Q: The target is a head-to-tail connector complex protein: MLGEETVHARTSAGIDNRGREVPAGPEWPIENCSVFPLGGTELLDATRDGATSAVRVLAPITGGLTGDHELKVRGSWYRIVGDAIAYVDAEDPELSGYDLTCTRGRG

The starting minibinder is: PSLDEIKEILFNGIVNMMPEPTVKSLRKIIKTMKKLKSKKEVIKYVKKLMKKAEKEFKELSKEISSKALENAFNEAKKELEEEIKKLE

The two are predicted to dock like this:
Amino acid sequence: MLGEETVHARTSAGIDNRGREVPAGPEWPIENCSVFPLGGTELLDATRDGATSAVRVLAPITGGLTGDHELKVRGSWYRIVGDAIAYVDAEDPELSGYDLTCTRGRG
Amino acid sequence: PSLDEIKEILFNGIVNMMPEPTVKSLRKIIKTMKKLKSKKEVIKYVKKLMKKAEKEFKELSKEISSKALENAFNEAKKELEEEIKKLE
């Protein structure tokens, strides 16, 4: 269904201030996303940065996303490029949401 | 294919033709397409969007010379035209 895909989010794994490994956080679902391919210039930028797979995700504002999160889309984990910045449309709330460029690479 | 499948196929096709889609423009297209009730309505709307995307690409091409972008646009247009032909 167009605009009705569920993806999952989690906080990325990392290293704390003492150099200890911190595992990825728990998954939570984000309903009502749209997932589709990158457009022209965005695809060129993703390829130049060494990504092997890229998608664009429109997620609702209620998803609570930040740049520290990653998304599971159709079974694969993607990193969010840059910050997760929400667009807010004051006249039509249905036009509001995140516009996320998500990449998945090796290494 | 079902009406929902047609909407997804044609939405993906039109996104590939758009050089710099905004979140507002994409969400507006999604909202409009969700309201359409027939294959004929969806195809008509997508053809309108294709004309708009082609105009926008021609304006972009005057300012940015990129063989890769031009090839991607032409391929996306061809693929979308083929999908529409299969459905008509």

A: All structures and outcomes here are computed predictions, not measurements.

Q: In which direction does the binder mutation set Ile30→Ser/Lys31→His/Leu69→Met push binding?

A: Sharply downward, in the prediction, so the starting design stays. Ile30 lay against target Leu2, Lys31 formed salt bridges with target Asp92 and Glu94, and Leu69 touched target Thr41. The variant cannot be placed reliably, and no single mutation can be blamed.

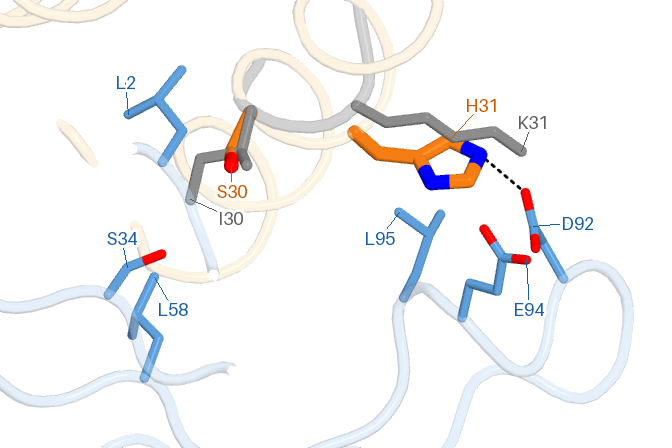
Lys31→His/Ile30→Ser near target Leu2, Asp92 and Glu94, with old side chains gray, new ones orange and target residues blue. These views use one predicted model apiece and draw its polar contacts as dashes; the text goes by what most predictions agree on, which may be fewer bonds.

Q: Does Arg27→Phe damage binding?

A: It doesn't; predicted binding improves greatly, making this the running best. Arginine hydrogen-bonded to the target backbone at Ala59, Ser96 and Tyr98. Phenylalanine gives up those bonds and rests against target Leu58, Ala59, Leu95 and Gly97, a largely nonpolar patch that probably suits a ring better than a charge.

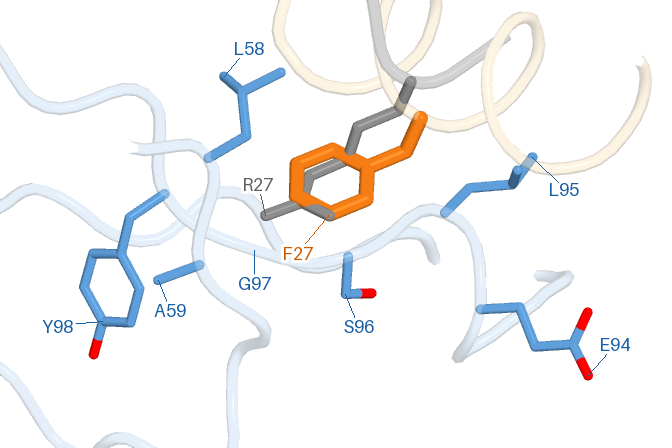
Arg27→Phe among target Leu58, Ala59, Leu95 and Gly97.

Q: Does Ile30→Leu bind more poorly than the running best, as my colleague thinks?

A: No, modelled binding is comparable, and Ile30 stays. Leucine keeps the contact with target Leu2 but not Leu58, apparently at little cost.

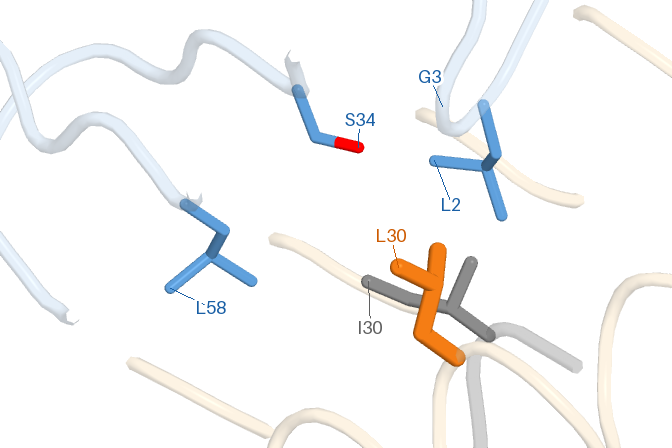
Ile30→Leu beside target Leu2 and Leu58.

Q: Is Phe27→Tyr/Lys28→Ser/Lys34→Arg expected to keep, gain or lose binding?

A: It is expected to lose binding and is dropped. Tyr27 adds hydrogen bonds to the target backbone at Ala59 and Tyr98, while position 28 only grazes target Leu95 either way. Arg34 replaces faint contacts with bonds to target Glu4 and the Leu2 backbone. Burying tyrosine's hydroxyl may be costly, but this round doesn't isolate it.

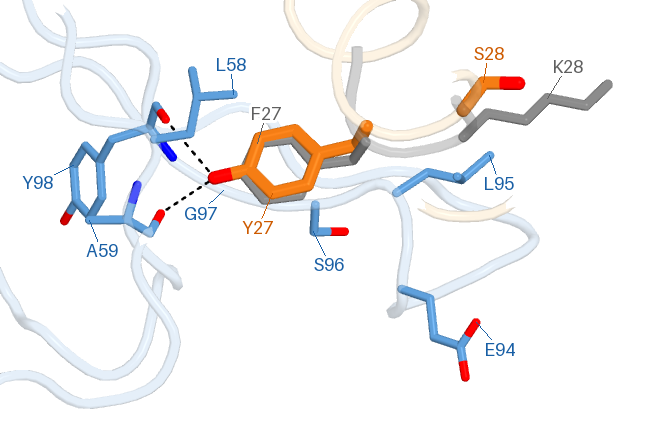
Phe27→Tyr/Lys28→Ser near target Ala59, Leu95 and Tyr98.

Q: Does Leu26→Tyr/Phe27→Gln improve affinity?

A: No, predicted affinity is steady, and neither is kept. Gln27 loses the ring's contacts with target Leu58, Ala59 and Gly97 but bonds to the Ser96 backbone. Where Leu26 touched only target Leu58, Tyr26 also reaches Phe36 and hydrogen-bonds to Arg56, which may compensate.

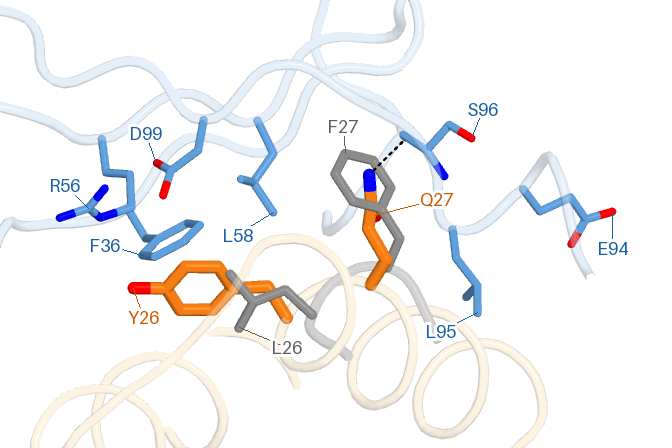
Leu26→Tyr/Phe27→Gln near target Phe36, Arg56 and Ser96.

Q: After Asn12→Ile/Ile30→Val, how well does the binder bind?

A: Better, by prediction, and both enter the running best. Asn12 touched target Phe36; Ile12 covers Pro37 too, plausibly a better match for two nonpolar rings. The smaller Val30 keeps target Leu2 and releases Leu58. Either mutation could be responsible.

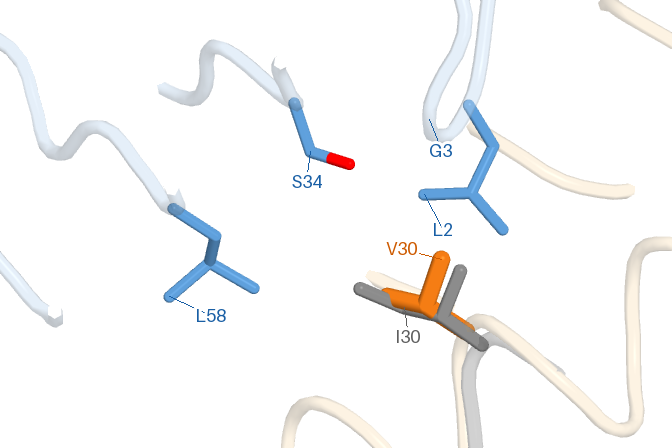
Ile30→Val beside target Leu2 and Leu58.

Q: Which way does Ser61→Lys push binding?

A: Nowhere; computed binding stays put, and Ser61 remains. Neither side chain at this site in the binder's third helix makes lasting contact with the target.

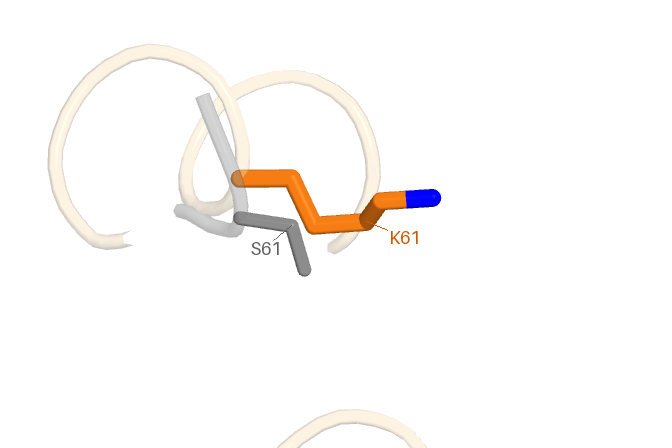
Ser61→Lys, with no target residue close enough to draw.

Q: Assess whether Lys55→Glu damages binding.

A: It doesn't; predicted binding is stable, and the running best is unchanged. This charge reversal, also in the third helix, lies off the interface.

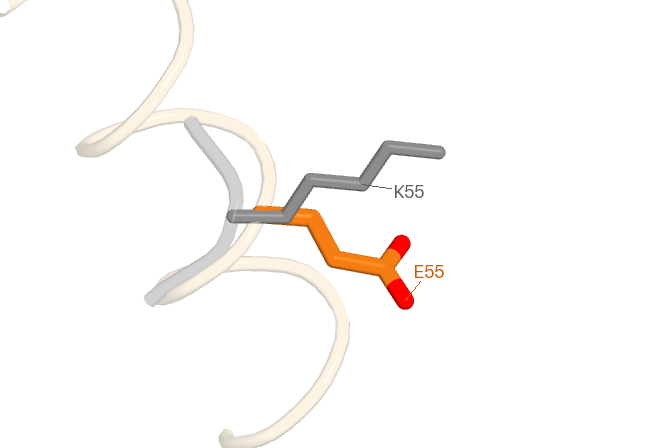
Lys55→Glu, with no target residue close enough to draw.

Q: My colleague thinks Phe27→Leu binds more poorly than the running best. Is that so?

A: Yes, the prediction agrees, so Phe27 stays. Leucine keeps target Leu58 and Leu95 and adds Ser96, but misses Ala59, Gly97 and Tyr98. Being nonpolar seems insufficient without the ring's reach.

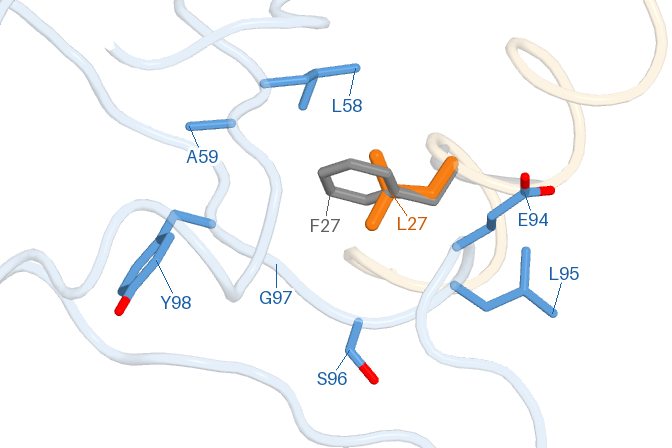
Phe27→Leu among target Leu58, Ala59, Leu95 and Tyr98.

Q: Should Val23→Arg/Phe27→Lys keep, gain or lose binding?

A: It is predicted to lose heavily and is discarded. Val23 sat against target Tyr87 and Asp99, and Phe27 against the Leu58 patch. Two long, charged side chains may fit poorly there, but no dependable arrangement emerges to inspect.

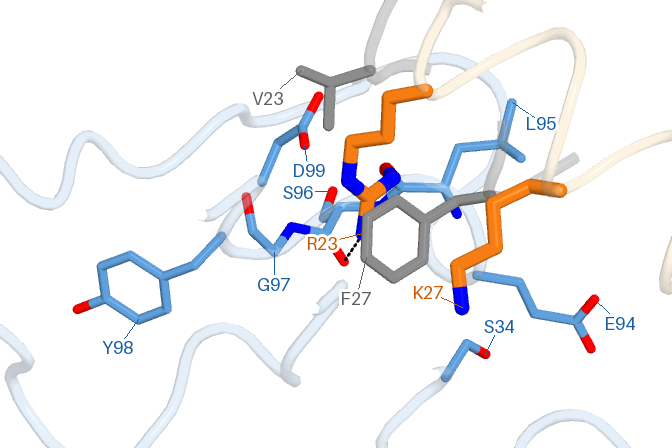
Val23→Arg/Phe27→Lys near target Leu95, Tyr98 and Asp99.

Q: Does Phe27→Val/Lys34→Tyr improve affinity?

A: No, modelled affinity drops steeply, and neither is kept. The binder shifts, with Val27 touching only target Leu2 and Leu95, while Tyr34 loses lysine's hold on target Gly3 and Glu4. Valine may be too short to replace the ring, though both mutations could contribute.

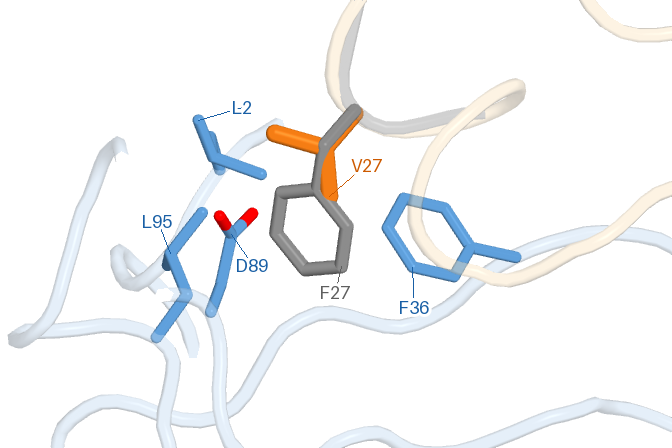
Phe27→Val near target Leu2 and Leu95, with the old binder overlaid on the new pose.

Q: After Phe11→Ser/Lys24→Arg/Lys55→Glu, how well does it bind?

A: Better, in the prediction, and all three join the running best. Ser11 keeps target Leu2 but gives up Phe36 and Leu58. Arg24 retains lysine's contacts with target Tyr87, Asp89 and Leu95, and Glu55, neutral alone earlier, stays off the interface. Elsewhere, binder Glu8 gains a salt bridge with target Arg74, and binder Val15 meets target Phe36 and Arg56, so the benefit may be indirect.

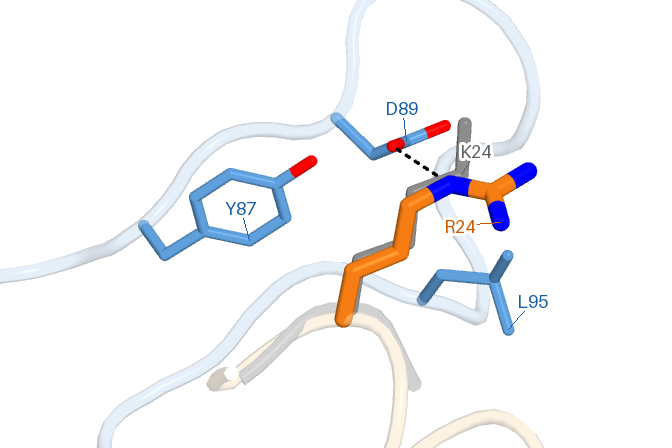
Lys24→Arg beside target Tyr87, Asp89 and Leu95.

Q: In which direction does Phe27→Ser push binding?

A: Far downward, as modelled, so Phe27 stays. The ring spanned target Leu58, Ala59 and Leu95 through Tyr98. Serine reaches only Leu95, and a hydrogen bond to that backbone appears a poor trade for the lost packing.

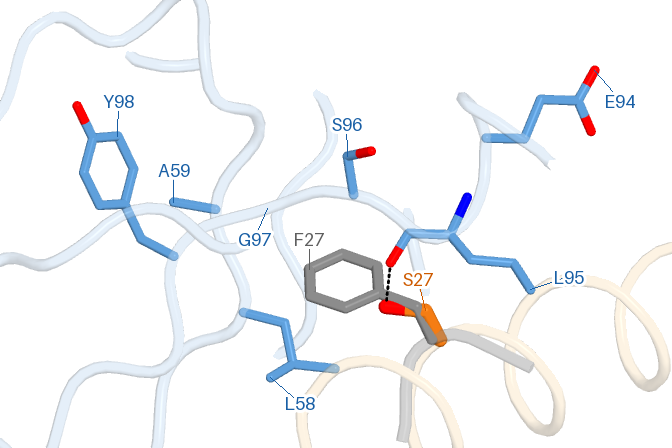
Phe27→Ser near target Leu58, Leu95 and Tyr98.

Q: Does Phe27→Leu damage binding in the present running best?

A: It does; predicted binding suffers greatly, and it is rejected again. Leucine picks up target Tyr87 but once more misses Ala59, Gly97 and Tyr98, suggesting that the broad, flat ring matters.

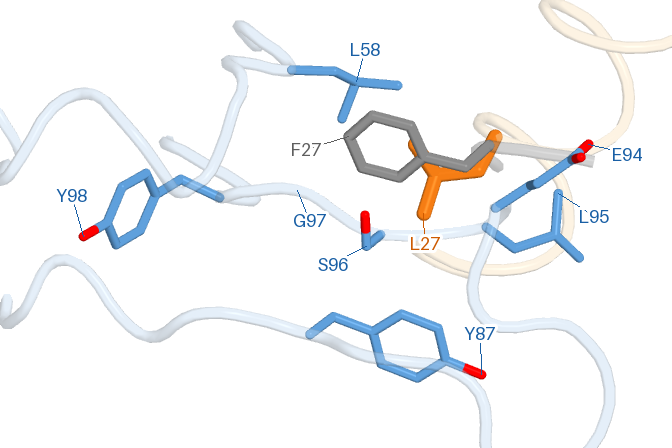
Phe27→Leu near target Leu58, Tyr87 and Leu95.

Q: Is my colleague right that Arg24→Leu binds more poorly?

A: Yes, computed binding weakens, so Arg24 stays. Arginine lay along target Tyr87 and Leu95 and formed a salt bridge with Asp89, whereas leucine holds no stable contact. Length and positive charge, which lysine shares, probably both help.

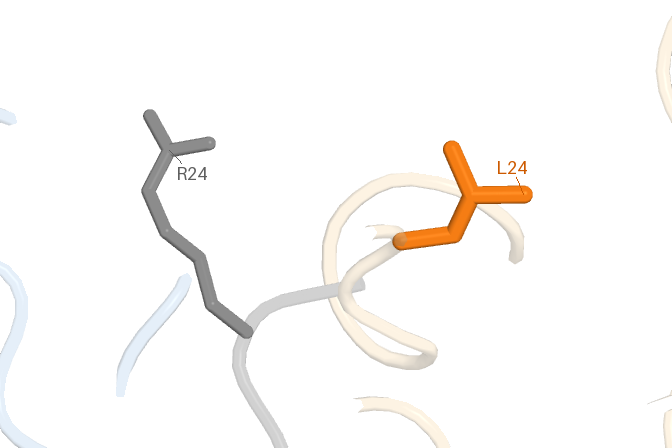
Arg24→Leu, with the old binder overlaid on the new pose and no target residue close enough to draw.

Q: Is Glu5→Ala/Leu26→Ile/Phe27→Asp expected to keep, gain or lose binding?

A: A large loss is expected, and none is kept. Glu5 was off the interface, but Leu26 touched target Arg56, Leu58 and Asp99. The variant finds no reliable placement. Replacing the Phe27 ring with a short acid is a plausible cause, though not isolated here.

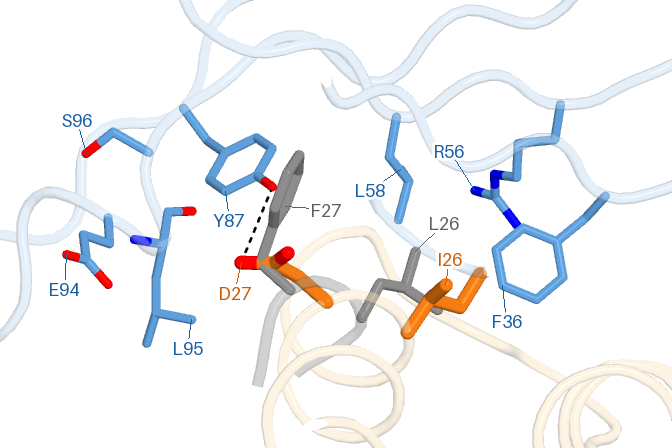
Leu26→Ile/Phe27→Asp near target Arg56, Leu58 and Leu95.

Q: Does Ser11→Tyr/Asn16→Thr/Lys34→Tyr improve affinity?

A: No, predicted affinity drops sharply, and the running best stands. Tyr11 reaches target Phe36 as well as Leu2, but Thr16 loses asparagine's hydrogen bonds to the target backbone at Pro37 and Gly39. Tyr34 trades a salt bridge with target Glu4 for a hydrogen bond and packing. The polar losses may outweigh the added contact.

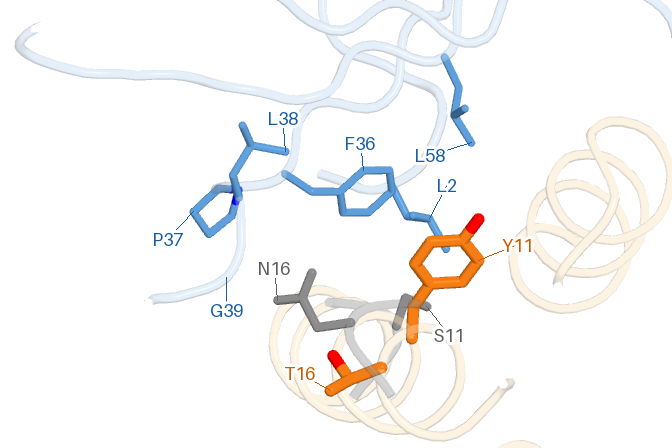
Ser11→Tyr/Asn16→Thr near target Leu2, Phe36, Pro37 and Gly39.

Q: Which design is best overall?

A: The one carrying Phe11→Ser/Asn12→Ile/Lys24→Arg/Arg27→Phe/Ile30→Val/Lys55→Glu, predicted to be far better than the start, with a confidently modelled interface: PSLDEIKEILSIGIVNMMPEPTVRSLFKIVKTMKKLKSKKEVIKYVKKLMKKAEEEFKELSKEISSKALENAFNEAKKELEEEIKKLE

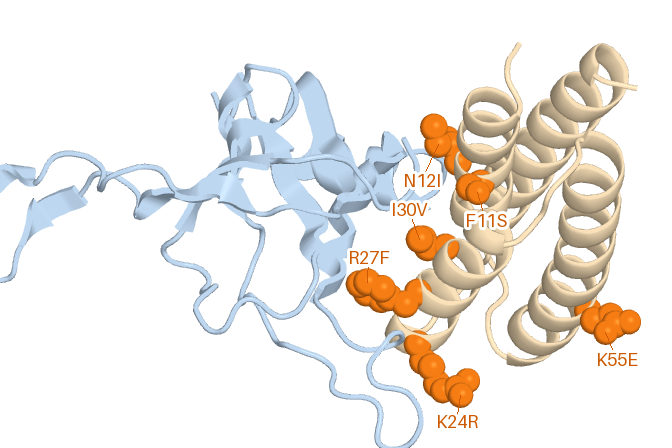
The final complex, with the target pale blue, the binder pale orange and side chains that differ from the start as orange spheres.

Q: What does this target want from a binder?

A: Most clearly, the predictions favor phenylalanine at binder position 27, against target Leu58, Ala59 and Leu95 through Tyr98. Around it on the second helix, they favor nonpolar side chains at 23, 26 and 30 and a long, positive one at 24 for target Asp89. Binder Lys31 pairs with target Asp92 and Glu94, and binder Lys34 with target Glu4, though neither is tested alone.

On the first helix, the favored design sets Ile12 against target Phe36 and Pro37, bonds Asn16 to the nearby target backbone and needs no ring at 11, all lessons drawn from combined mutations. Binder positions 55 and 61 seem to matter little.

The predictions disfavor leucine at 24 and small, aliphatic or charged replacements at 27. Hydrogen bonds from 27 seem a poor substitute for the ring's packing, although glutamine holds level when paired with binder Tyr26.